# Reading an antibody interface with acyl carrier protein, substitution by substitution

Our target was an acyl carrier protein from Bacillota: MEELVIKNLMEQLELSRDEITPDSRFVEDFSMDSLDMVEMLIDLEKQTGIKIPNEEIKDIRTVGELVRYLEAKKG

Our starting binder was an antibody Fv, with heavy and light variable domains: VH: QVQLVQSGAEVKKPGASVKVSCKASGYTFTSYTMHWVRQAPGQGLEWMGRINPKNGVTKYAPRLQDRVTMTRDTSTSTVYMELSSLRSEDTAVYYCARLSFGSKGYWGQGTTVTVSS VL: DVVMTQSPLSLPVTLGQPASISCKSSQSLLVGDDVILLNWFQQRPGQSPRRLIYWGNLRDSGVPDRFSGSGSGTDFTLKISRVEAEDVGVYYCMQFDTSPPTFGQGTRLEIK

Computed backbone of the complex, before any changes:
């Protein structure tokens, strides 16, 4: 799950791998706006089948939080 | 057709600055990060930095961080790279490039910058 | 910085024969089982570079299928199954595991 999230972030934001850590914040560290977040989550949904409800997106602020959320939903 | 068209060759003296432009066409300018890469005569390629044209956020190679500035103008679909305090070792061909990790990669034609006293 | 070492630096090849270019990194470029953080570029004489291979083994749009990338960990290979005259140029690998991205020193392919 973590590898998938990292790869999608690298493709969307064009970062090197070492620029992405579990503590990295989507807004503060990557300057992602709400459209960037939606785009990433749509791509991840296509790959995982996991849809994150809009009301829960606000609670996911870091890479690590997203990975843990997706791993919990995968089972 | 995607095109990246760069400004013309420049000859500069040591200590001066140079500003190279790269005009993009044939795609949505704000959707793809623009990188700058240089190639000294007879040498390989060196990554200089990148700019996200949507929001203007930059990342620079640490070796050049104190001398390089990258900007963009979304109204003209143009990115700029400015290198200050020029030295003879800055003589190179400078390229703008889309190095995107998806299926779309393009390079400008290159801009020769010669630094000589 | 991650050091990328290419070999050979000069590669004379007979038309129609295969060519193989090696790229070695100073640290692993593999994430998990199959994500490779390496691209290959071609620079024909007098031209700008162009991307040939990304993510280790995916061909860029318009790249002939005679080009293939392979490798894992720290050892990577670009292969050309049958060299054509248009393949003359310098080939570079590039890593994007660790900022700043870094290139190998290049391999010059020539027809002998």
């Amino acid at each position: 799950m973590e590898e998938l999230v990292i790869k999608n972030l690298m493709e969307q934001l064009e970062l090197s791998r070492d620029e992405i850590t579990p503590d990295s914040r989507f807004v503060e560290d990557f300057s992602m706006d709400s459209l960037d977040m939606v785009e990433m989550l749509i791509d991840l949904e296509k790959q995982t089948g996991i849809k994150i409800p809009n009301e829960e997106i606000k609670d996911i602020r870091t890479v690590g939080e997203l990975v843990r959320y997706l791993e919990a939903k995968k089972g | 057709q995607v095109q990246l068209v760069q400004s013309g060759a420049e000859v500069k003296k040591p200590g001066a600055s140079v500003k190279v432009s790269c005009k993009a066409s044939g795609y949505t300018f704000t959707s793809y990060t623009m990188h700058w890469v240089r190639q000294a005569p007879g040498q390989g390629l060196e990554w200089m930095g990148r700019i996200n044209p949507k929001n203007g956020v930059t990342k620079y190679a640490p070796r050049l961080q104190d001398r390089v500035t990258m900007t963009r103008d979304t109204s003209t679909s143009t990115v700029y790279m400015e290198l200050s305090s020029l030295r003879s070792e800055d003589t190179a061909v400078y390229y703008c490039a889309r190095l995107s990790f998806g299926s779309k990669g393009y390079w400008g034609q290159g801009t020769t910058v010669t630094v000589s006293s | 910085d991650v050091v990328m070492t290419q070999s050979p630096l000069s590669l004379p090849v007979t038309l129609g024969q295969p060519a193989s270019i090696s790229c070695k990194s100073s640290q692993s470029l593999l994430v998990g089982d199959d994500v490779i953080l390496l691209n290959w570029f071609q620079q024909r004489p007098g031209q700008s570079p162009r991307r040939l291979i990304y993510w280790g083994n995916l061909r860029d749009s318009g790249v002939p299928d005679r080009f293939s990338g392979s490798g894992s960990g720290t050892d990577f290979t670009l292969k050309i199954s049958r060299v054509e005259a248009e393949d003359v140029g310098v080939y570079y690998c590039m890593q994007f595991d660790t900022s700043p991205p870094t290139f190998g020193q290049g391999t010059r392919l020539e027809i002998k």

The site was largely helical and rich in acidic residues. The light chain faced target Glu3, Lys7, Met10, Glu11, Arg17 and Asp18, the heavy chain reached Glu14, Asp33 and Asp36, and both met Glu19. All structures were modeled, and every effect on binding is a computed estimate that no experiment has checked.

Numbering runs sequentially along each chain, not by an antibody scheme. I will mark binder residues as heavy or light; all others are the target's. Each step was compared with the current lead, the best design up to that point.

## Light W55Y

We began in CDR-L2, with tyrosine in place of light Trp55, which lay against target Lys7, Met10 and Glu11 and hydrogen-bonded to Glu11. The substitution was expected to hurt, and the starting design remained the current lead. The variant could not be placed reliably on the target, so we can only infer that the smaller ring was a poor stand-in for the broad indole and its NH donor.

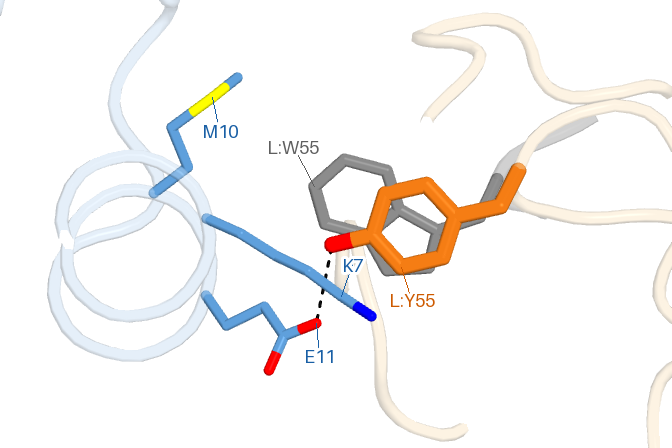
Light W55Y is shown with the old side chain in gray, the new one in orange, and target Lys7, Met10 and Glu11 in blue. The close-ups each come from a single predicted structure, whose polar contacts are dashed; only those that persist from model to model count as bonds in the text.

## Heavy S100L

In CDR-H3, heavy Ser100 hydrogen-bonded to target Glu14, and this step made it leucine. By the model, the variant was more likely to bind, and it became the current lead. The leucine rested against Glu14 and made a backbone hydrogen bond to it, while heavy Phe101 gained contact with Met10. Extra nonpolar bulk may have seated the loop more snugly.

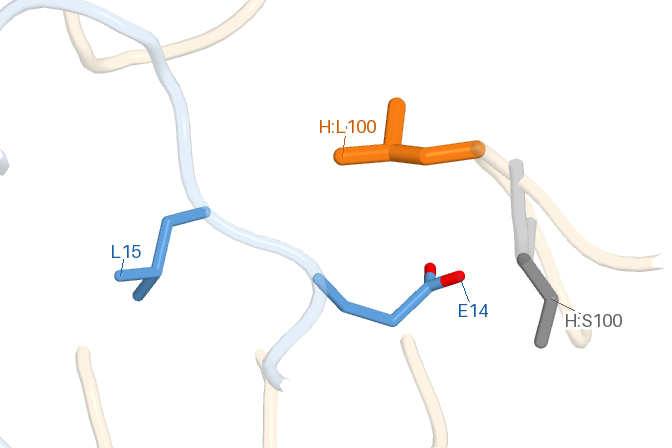
Heavy S100L is shown beside target Glu14 and Leu15.

## Light F96D

Next, aspartate replaced light Phe96, a CDR-L3 residue that covered target Met10 and paired its backbone with that of Arg17. This was expected to hurt badly, so phenylalanine stayed. No trustworthy bound arrangement emerged. Plausibly, the change both uncovered the methionine and pushed a negative charge toward an acidic surface.

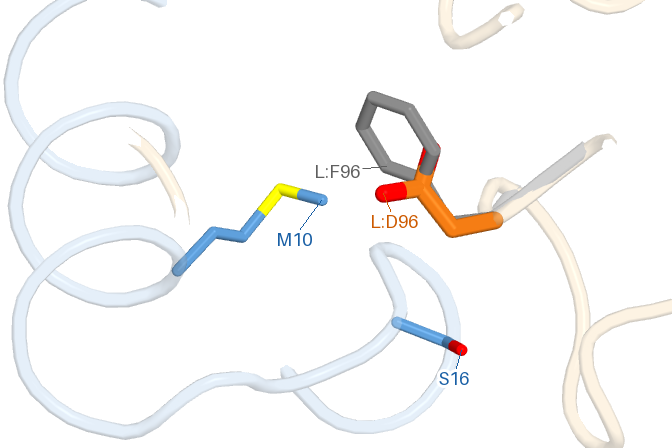
Light F96D is laid onto the earlier design's pose, with target Met10 and Ser16.

## Heavy L100T

Back in CDR-H3, threonine replaced heavy Leu100, which leaned on target Glu14 and made a backbone hydrogen bond to it. Predicted binding was about the same, and leucine was retained. Threonine kept the bond without the packing. Elsewhere, heavy Asn55 gained a hydrogen bond to Ser31, and light Asp97 lost its salt bridge with Arg17. Packing on Glu14 was therefore probably not the whole of leucine's advantage over serine.

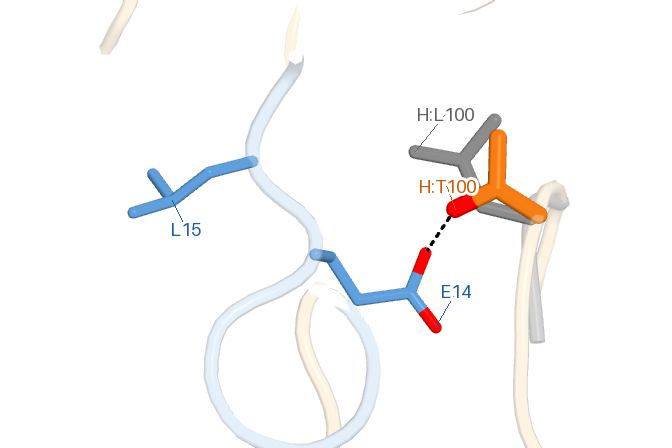
Heavy L100T appears with target Glu14 and Leu15.

## Light L37Y

Light Leu37, in CDR-L1, sat against target Met10 and Arg17. With tyrosine there, the model found binding about equally likely, and the current lead stood. The ring reached both partners, suggesting room for a larger side chain. Target Glu3 lost contact with light Val31 and instead met light Asp33, a like charge.

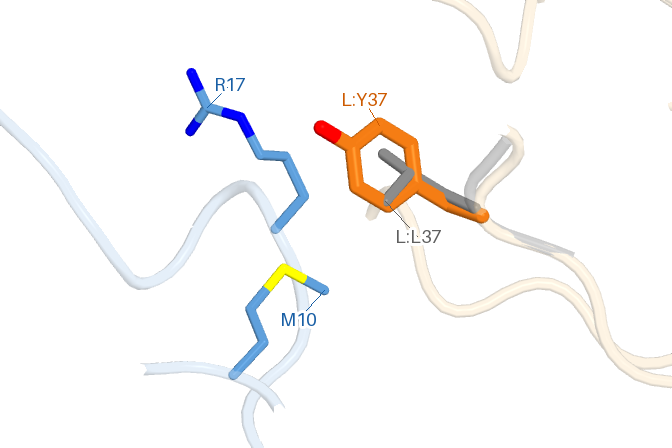
Light L37Y is drawn next to target Met10 and Arg17.

## Light G32Q

In the same loop, light Gly32, which made a backbone hydrogen bond to target Glu3, became glutamine. The model rated this variant less likely to bind, and it was set aside. Glutamine touched and hydrogen-bonded to Glu3, and light Leu30 reached Arg17, but light Val31 left Glu3 and light Asp97 lost its salt bridge with Arg17. Perhaps the loop depended on glycine's backbone freedom.

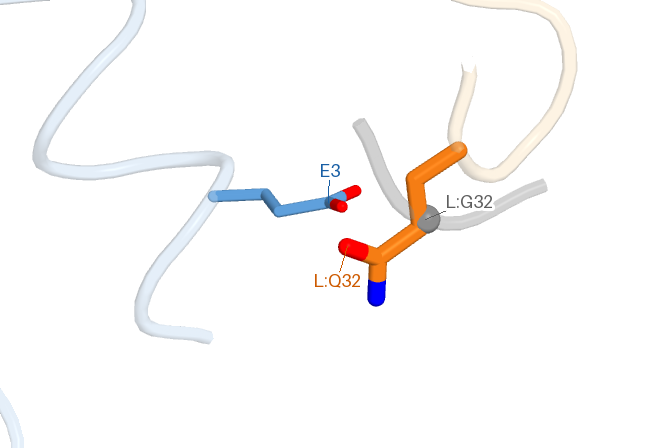
Light G32Q is shown with target Glu3.

## Light V31L

One position earlier, leucine replaced light Val31, which touched only target Glu3 in the current lead. This was expected to help greatly, and it was carried forward alongside heavy S100L. Leucine kept Glu3 and also reached Ile6 and Arg17. Its extra length probably let it span a patch formed by the isoleucine and the hydrocarbon stems of the charged residues.

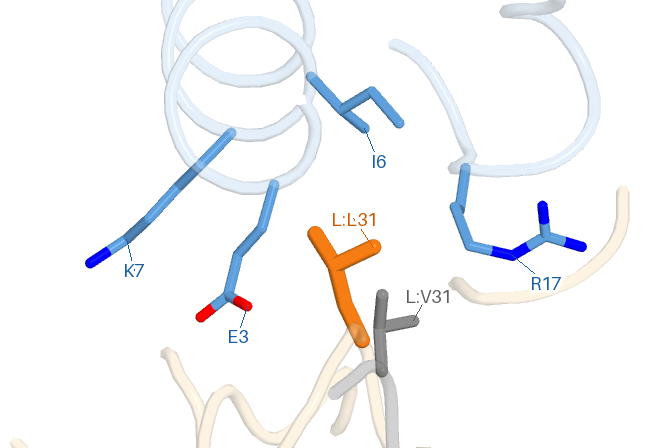
Light V31L appears among target Glu3, Ile6, Lys7 and Arg17.

## Heavy L100N

Now asparagine replaced heavy Leu100, with its packing and backbone hydrogen bond at target Glu14. Binding became less likely by the model, so leucine stayed. Asparagine preserved the bond but not the packing, and heavy Phe101 lost its own backbone hydrogen bond to Glu14. With leucine and threonine ahead of serine and asparagine, some branched nonpolar bulk seemed to support this loop.

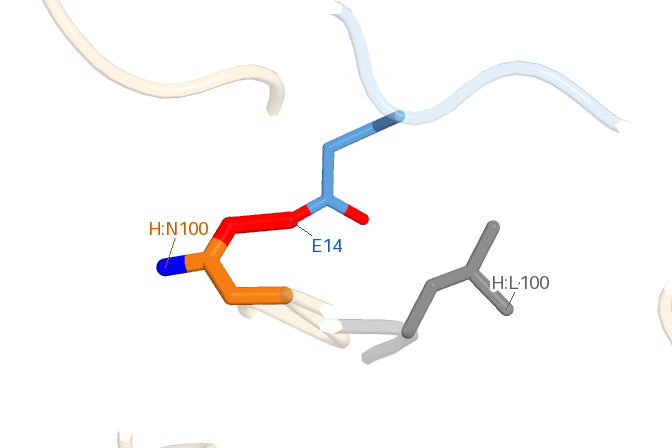
Heavy L100N is shown at target Glu14, with the old binder laid onto the new pose.

## Heavy L99Y/light V35T

This step paired two substitutions. Heavy Leu99 in CDR-H3, which only grazed target Glu14, became tyrosine, and light Val35 in CDR-L1, which touched Glu3, became threonine. Together they were expected to make little difference, and neither was kept.

The tyrosine lay against Glu14 and the threonine against Lys7. Heavy Gly102 gained a backbone hydrogen bond to Glu14, and heavy Asn55 bonded to Ser31. However, heavy Leu100 stopped packing against Glu14, and heavy Phe101 traded Met10 and Glu11 for Leu15. Gains and losses may have canceled, though the two substitutions could not be judged separately.

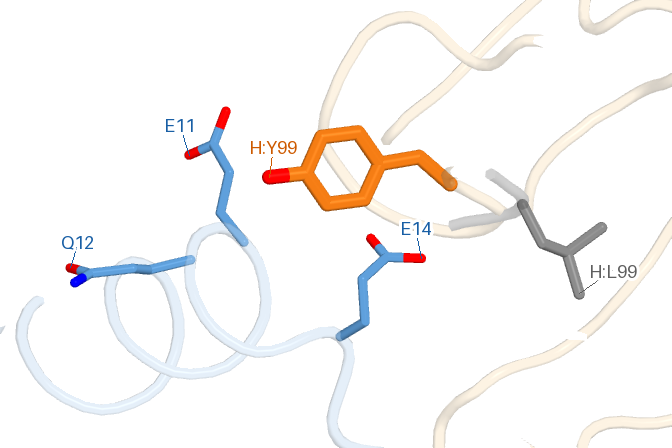
Heavy L99Y is shown with target Glu11, Gln12 and Glu14, the old binder laid onto the new pose.

## Heavy R50I

Over in CDR-H2, heavy Arg50 formed a salt bridge with target Glu19. Changing it to isoleucine was expected to hurt, and arginine remained. Isoleucine merely brushed Glu14, so the likely cost was the loss of a charged partner for Glu19.

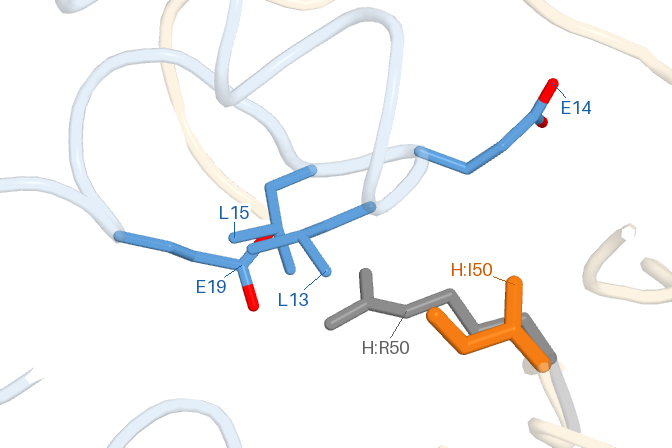
Heavy R50I is drawn with target Leu13, Glu14, Leu15 and Glu19.

## Heavy F101H/light L31I

Histidine replaced heavy Phe101, which contacted target Met10, Glu11 and Glu14, while isoleucine replaced light Leu31, which contacted Glu3, Ile6 and Arg17. By the model, the pair made binding less likely, and both were dropped. Histidine kept the backbone hydrogen bond to Glu14 but packed only against Glu11, and isoleucine no longer reached Ile6. Either loss of nonpolar contact, or both, could have been responsible.

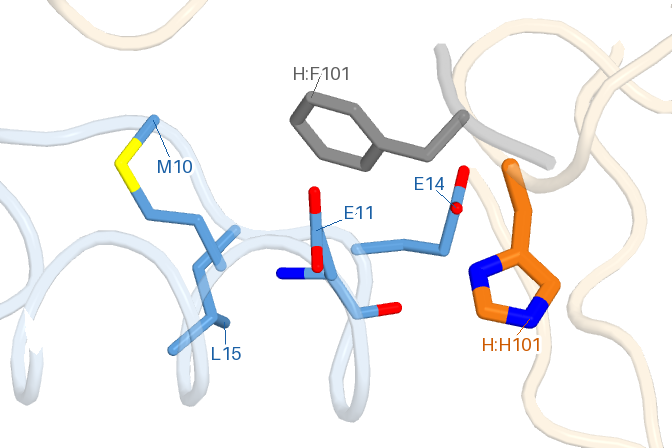
Heavy F101H appears with target Met10, Glu11, Glu14 and Leu15.

## Heavy K54R/L99R

Arginine then replaced both heavy Lys54, salt-bridged from CDR-H2 to target Asp33 and Asp36, and heavy Leu99, scarcely in contact with Glu14. The combination was expected to help and became the current lead.

Heavy Arg54 kept both bridges, and heavy Arg99 settled against Glu14. Heavy Gly102 and heavy Ser103 gained backbone hydrogen bonds to Glu14 and Glu11, respectively. Heavy Leu100 gave up its packing on Glu14, and heavy Phe101 exchanged Met10 and Glu11 for Leu15. Added positive charge near the glutamates may have mattered, but this step alone could not divide the credit.

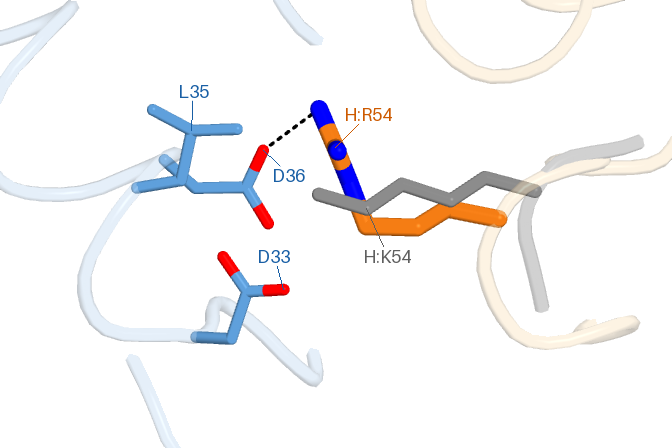
Heavy K54R is shown beside target Asp33, Leu35 and Asp36.

## Heavy R54K

Heavy Arg54, bridging target Asp33 and Asp36, was then returned to lysine. The prediction hardly moved, and the current lead kept arginine. Lysine made the same salt bridges, so either cation appeared to serve. That pointed to heavy L99R as the main source of the preceding gain.

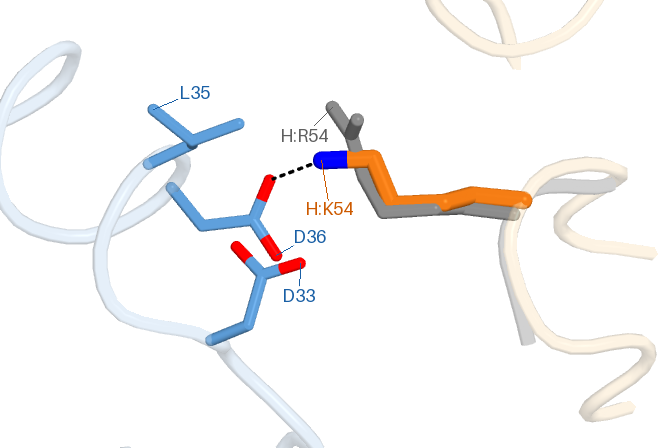
Heavy R54K is drawn with target Asp33, Leu35 and Asp36.

## Heavy F101V

Heavy Phe101 now lay against target Glu14 and Leu15, with a backbone hydrogen bond to Glu14. Valine in its place was expected neither to help nor to hurt, and was not adopted. It kept the bond and touched Met10 and Glu14, while heavy Ser103 lost its hydrogen bonding to Glu11 and light Leu31 lost contact with Lys7. A smaller hydrophobic side chain apparently sufficed.

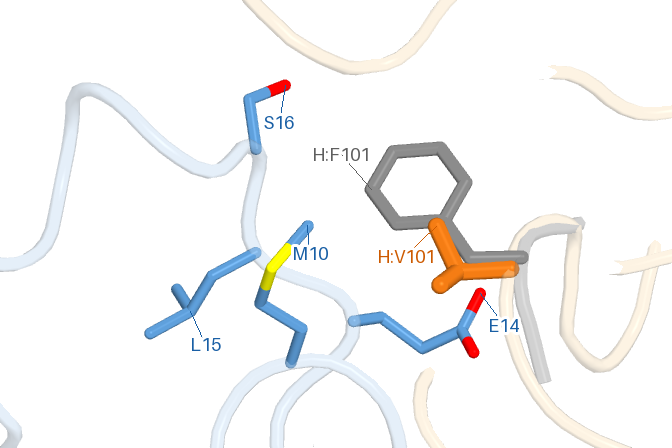
Heavy F101V appears with target Met10, Glu14, Leu15 and Ser16.

## Heavy N55R

In CDR-H2, heavy Asn55, hydrogen-bonded to the backbone of target Ser31, became arginine. The variant was about as likely to bind by the model, so asparagine stayed. Arginine kept the bond and added packing against Ser31, while light Trp55 lost contact with Met10. The new charge formed no salt bridge, which may be why it added little.

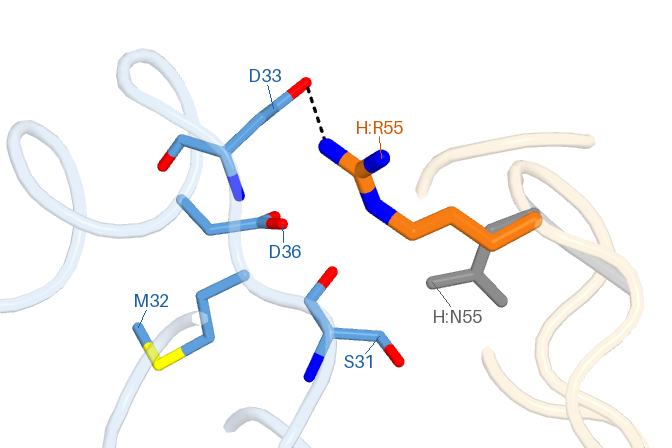
Heavy N55R is shown with target Ser31, Met32, Asp33 and Asp36.

## Light S99F

In CDR-L3, phenylalanine replaced light Ser99, which touched target Glu19 and made a backbone hydrogen bond to Asp18. The expected effect was neutral, leaving the current lead in place. Both contacts survived, heavy His35 came against Glu14, and light Trp55 lost its packing and hydrogen bond with Glu11. This position perhaps worked mainly through its backbone.

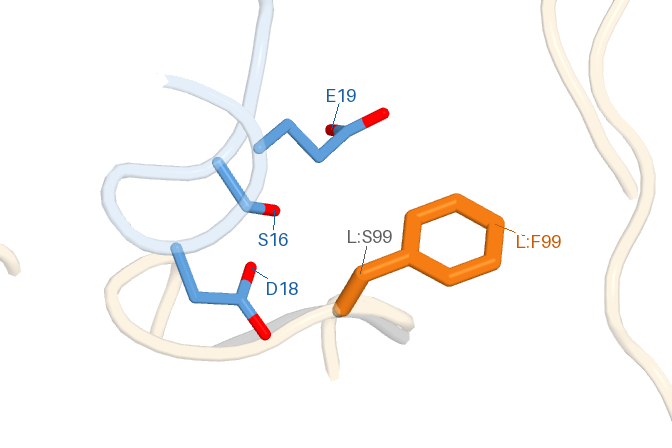
Light S99F is drawn beside target Ser16, Asp18 and Glu19.

## Heavy K54R/L99R/S100L with light V31L

The best design of the series was this one: VH: QVQLVQSGAEVKKPGASVKVSCKASGYTFTSYTMHWVRQAPGQGLEWMGRINPRNGVTKYAPRLQDRVTMTRDTSTSTVYMELSSLRSEDTAVYYCARRLFGSKGYWGQGTTVTVSS VL: DVVMTQSPLSLPVTLGQPASISCKSSQSLLLGDDVILLNWFQQRPGQSPRRLIYWGNLRDSGVPDRFSGSGSGTDFTLKISRVEAEDVGVYYCMQFDTSPPTFGQGTRLEIK

It carried heavy K54R/L99R/S100L and light V31L. By the model, it was far more likely to bind than the start, and its interface was predicted with confidence.

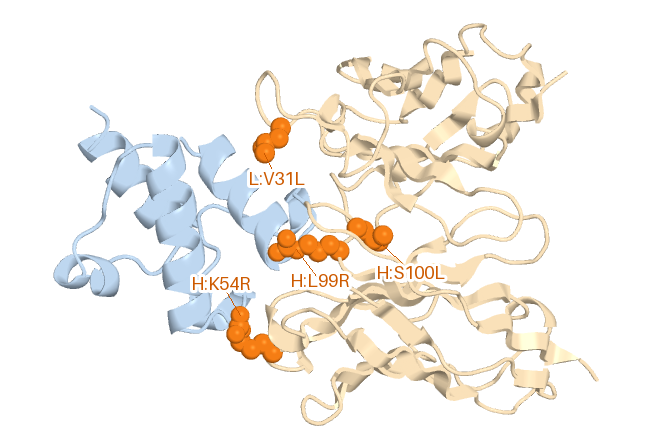
The final complex shows the target in pale blue and the binder in pale orange, with the side chains of heavy K54R/L99R/S100L and light V31L as orange spheres.

## What this target wants from a binder

On the light chain, the predictions favored nonpolar cover for the target's helical face. Leucine at light 31, reaching Ile6, gave the standout gain, while light Trp55 and light Phe96 flanked Met10. Light 37 accepted leucine or tyrosine, and the CDR-L3 backbone held Arg17 and Asp18.

On the heavy chain, they favored positive side chains facing particular acids: arginine at heavy 50 for Glu19, lysine or arginine at heavy 54 for Asp33 and Asp36, and probably arginine at heavy 99 beside Glu14. Where the CDR-H3 backbone bonded to Glu14, they preferred leucine or threonine at heavy 100 and accepted phenylalanine or valine at heavy 101.

They argued against aspartate at light 96, tyrosine at light 55, glutamine at light 32, isoleucine at heavy 50, serine or asparagine at heavy 100, and the pair heavy F101H/light L31I. Extra bulk or charge that only met the same partners, as at light 37, light 99 and heavy 55, brought no predicted benefit.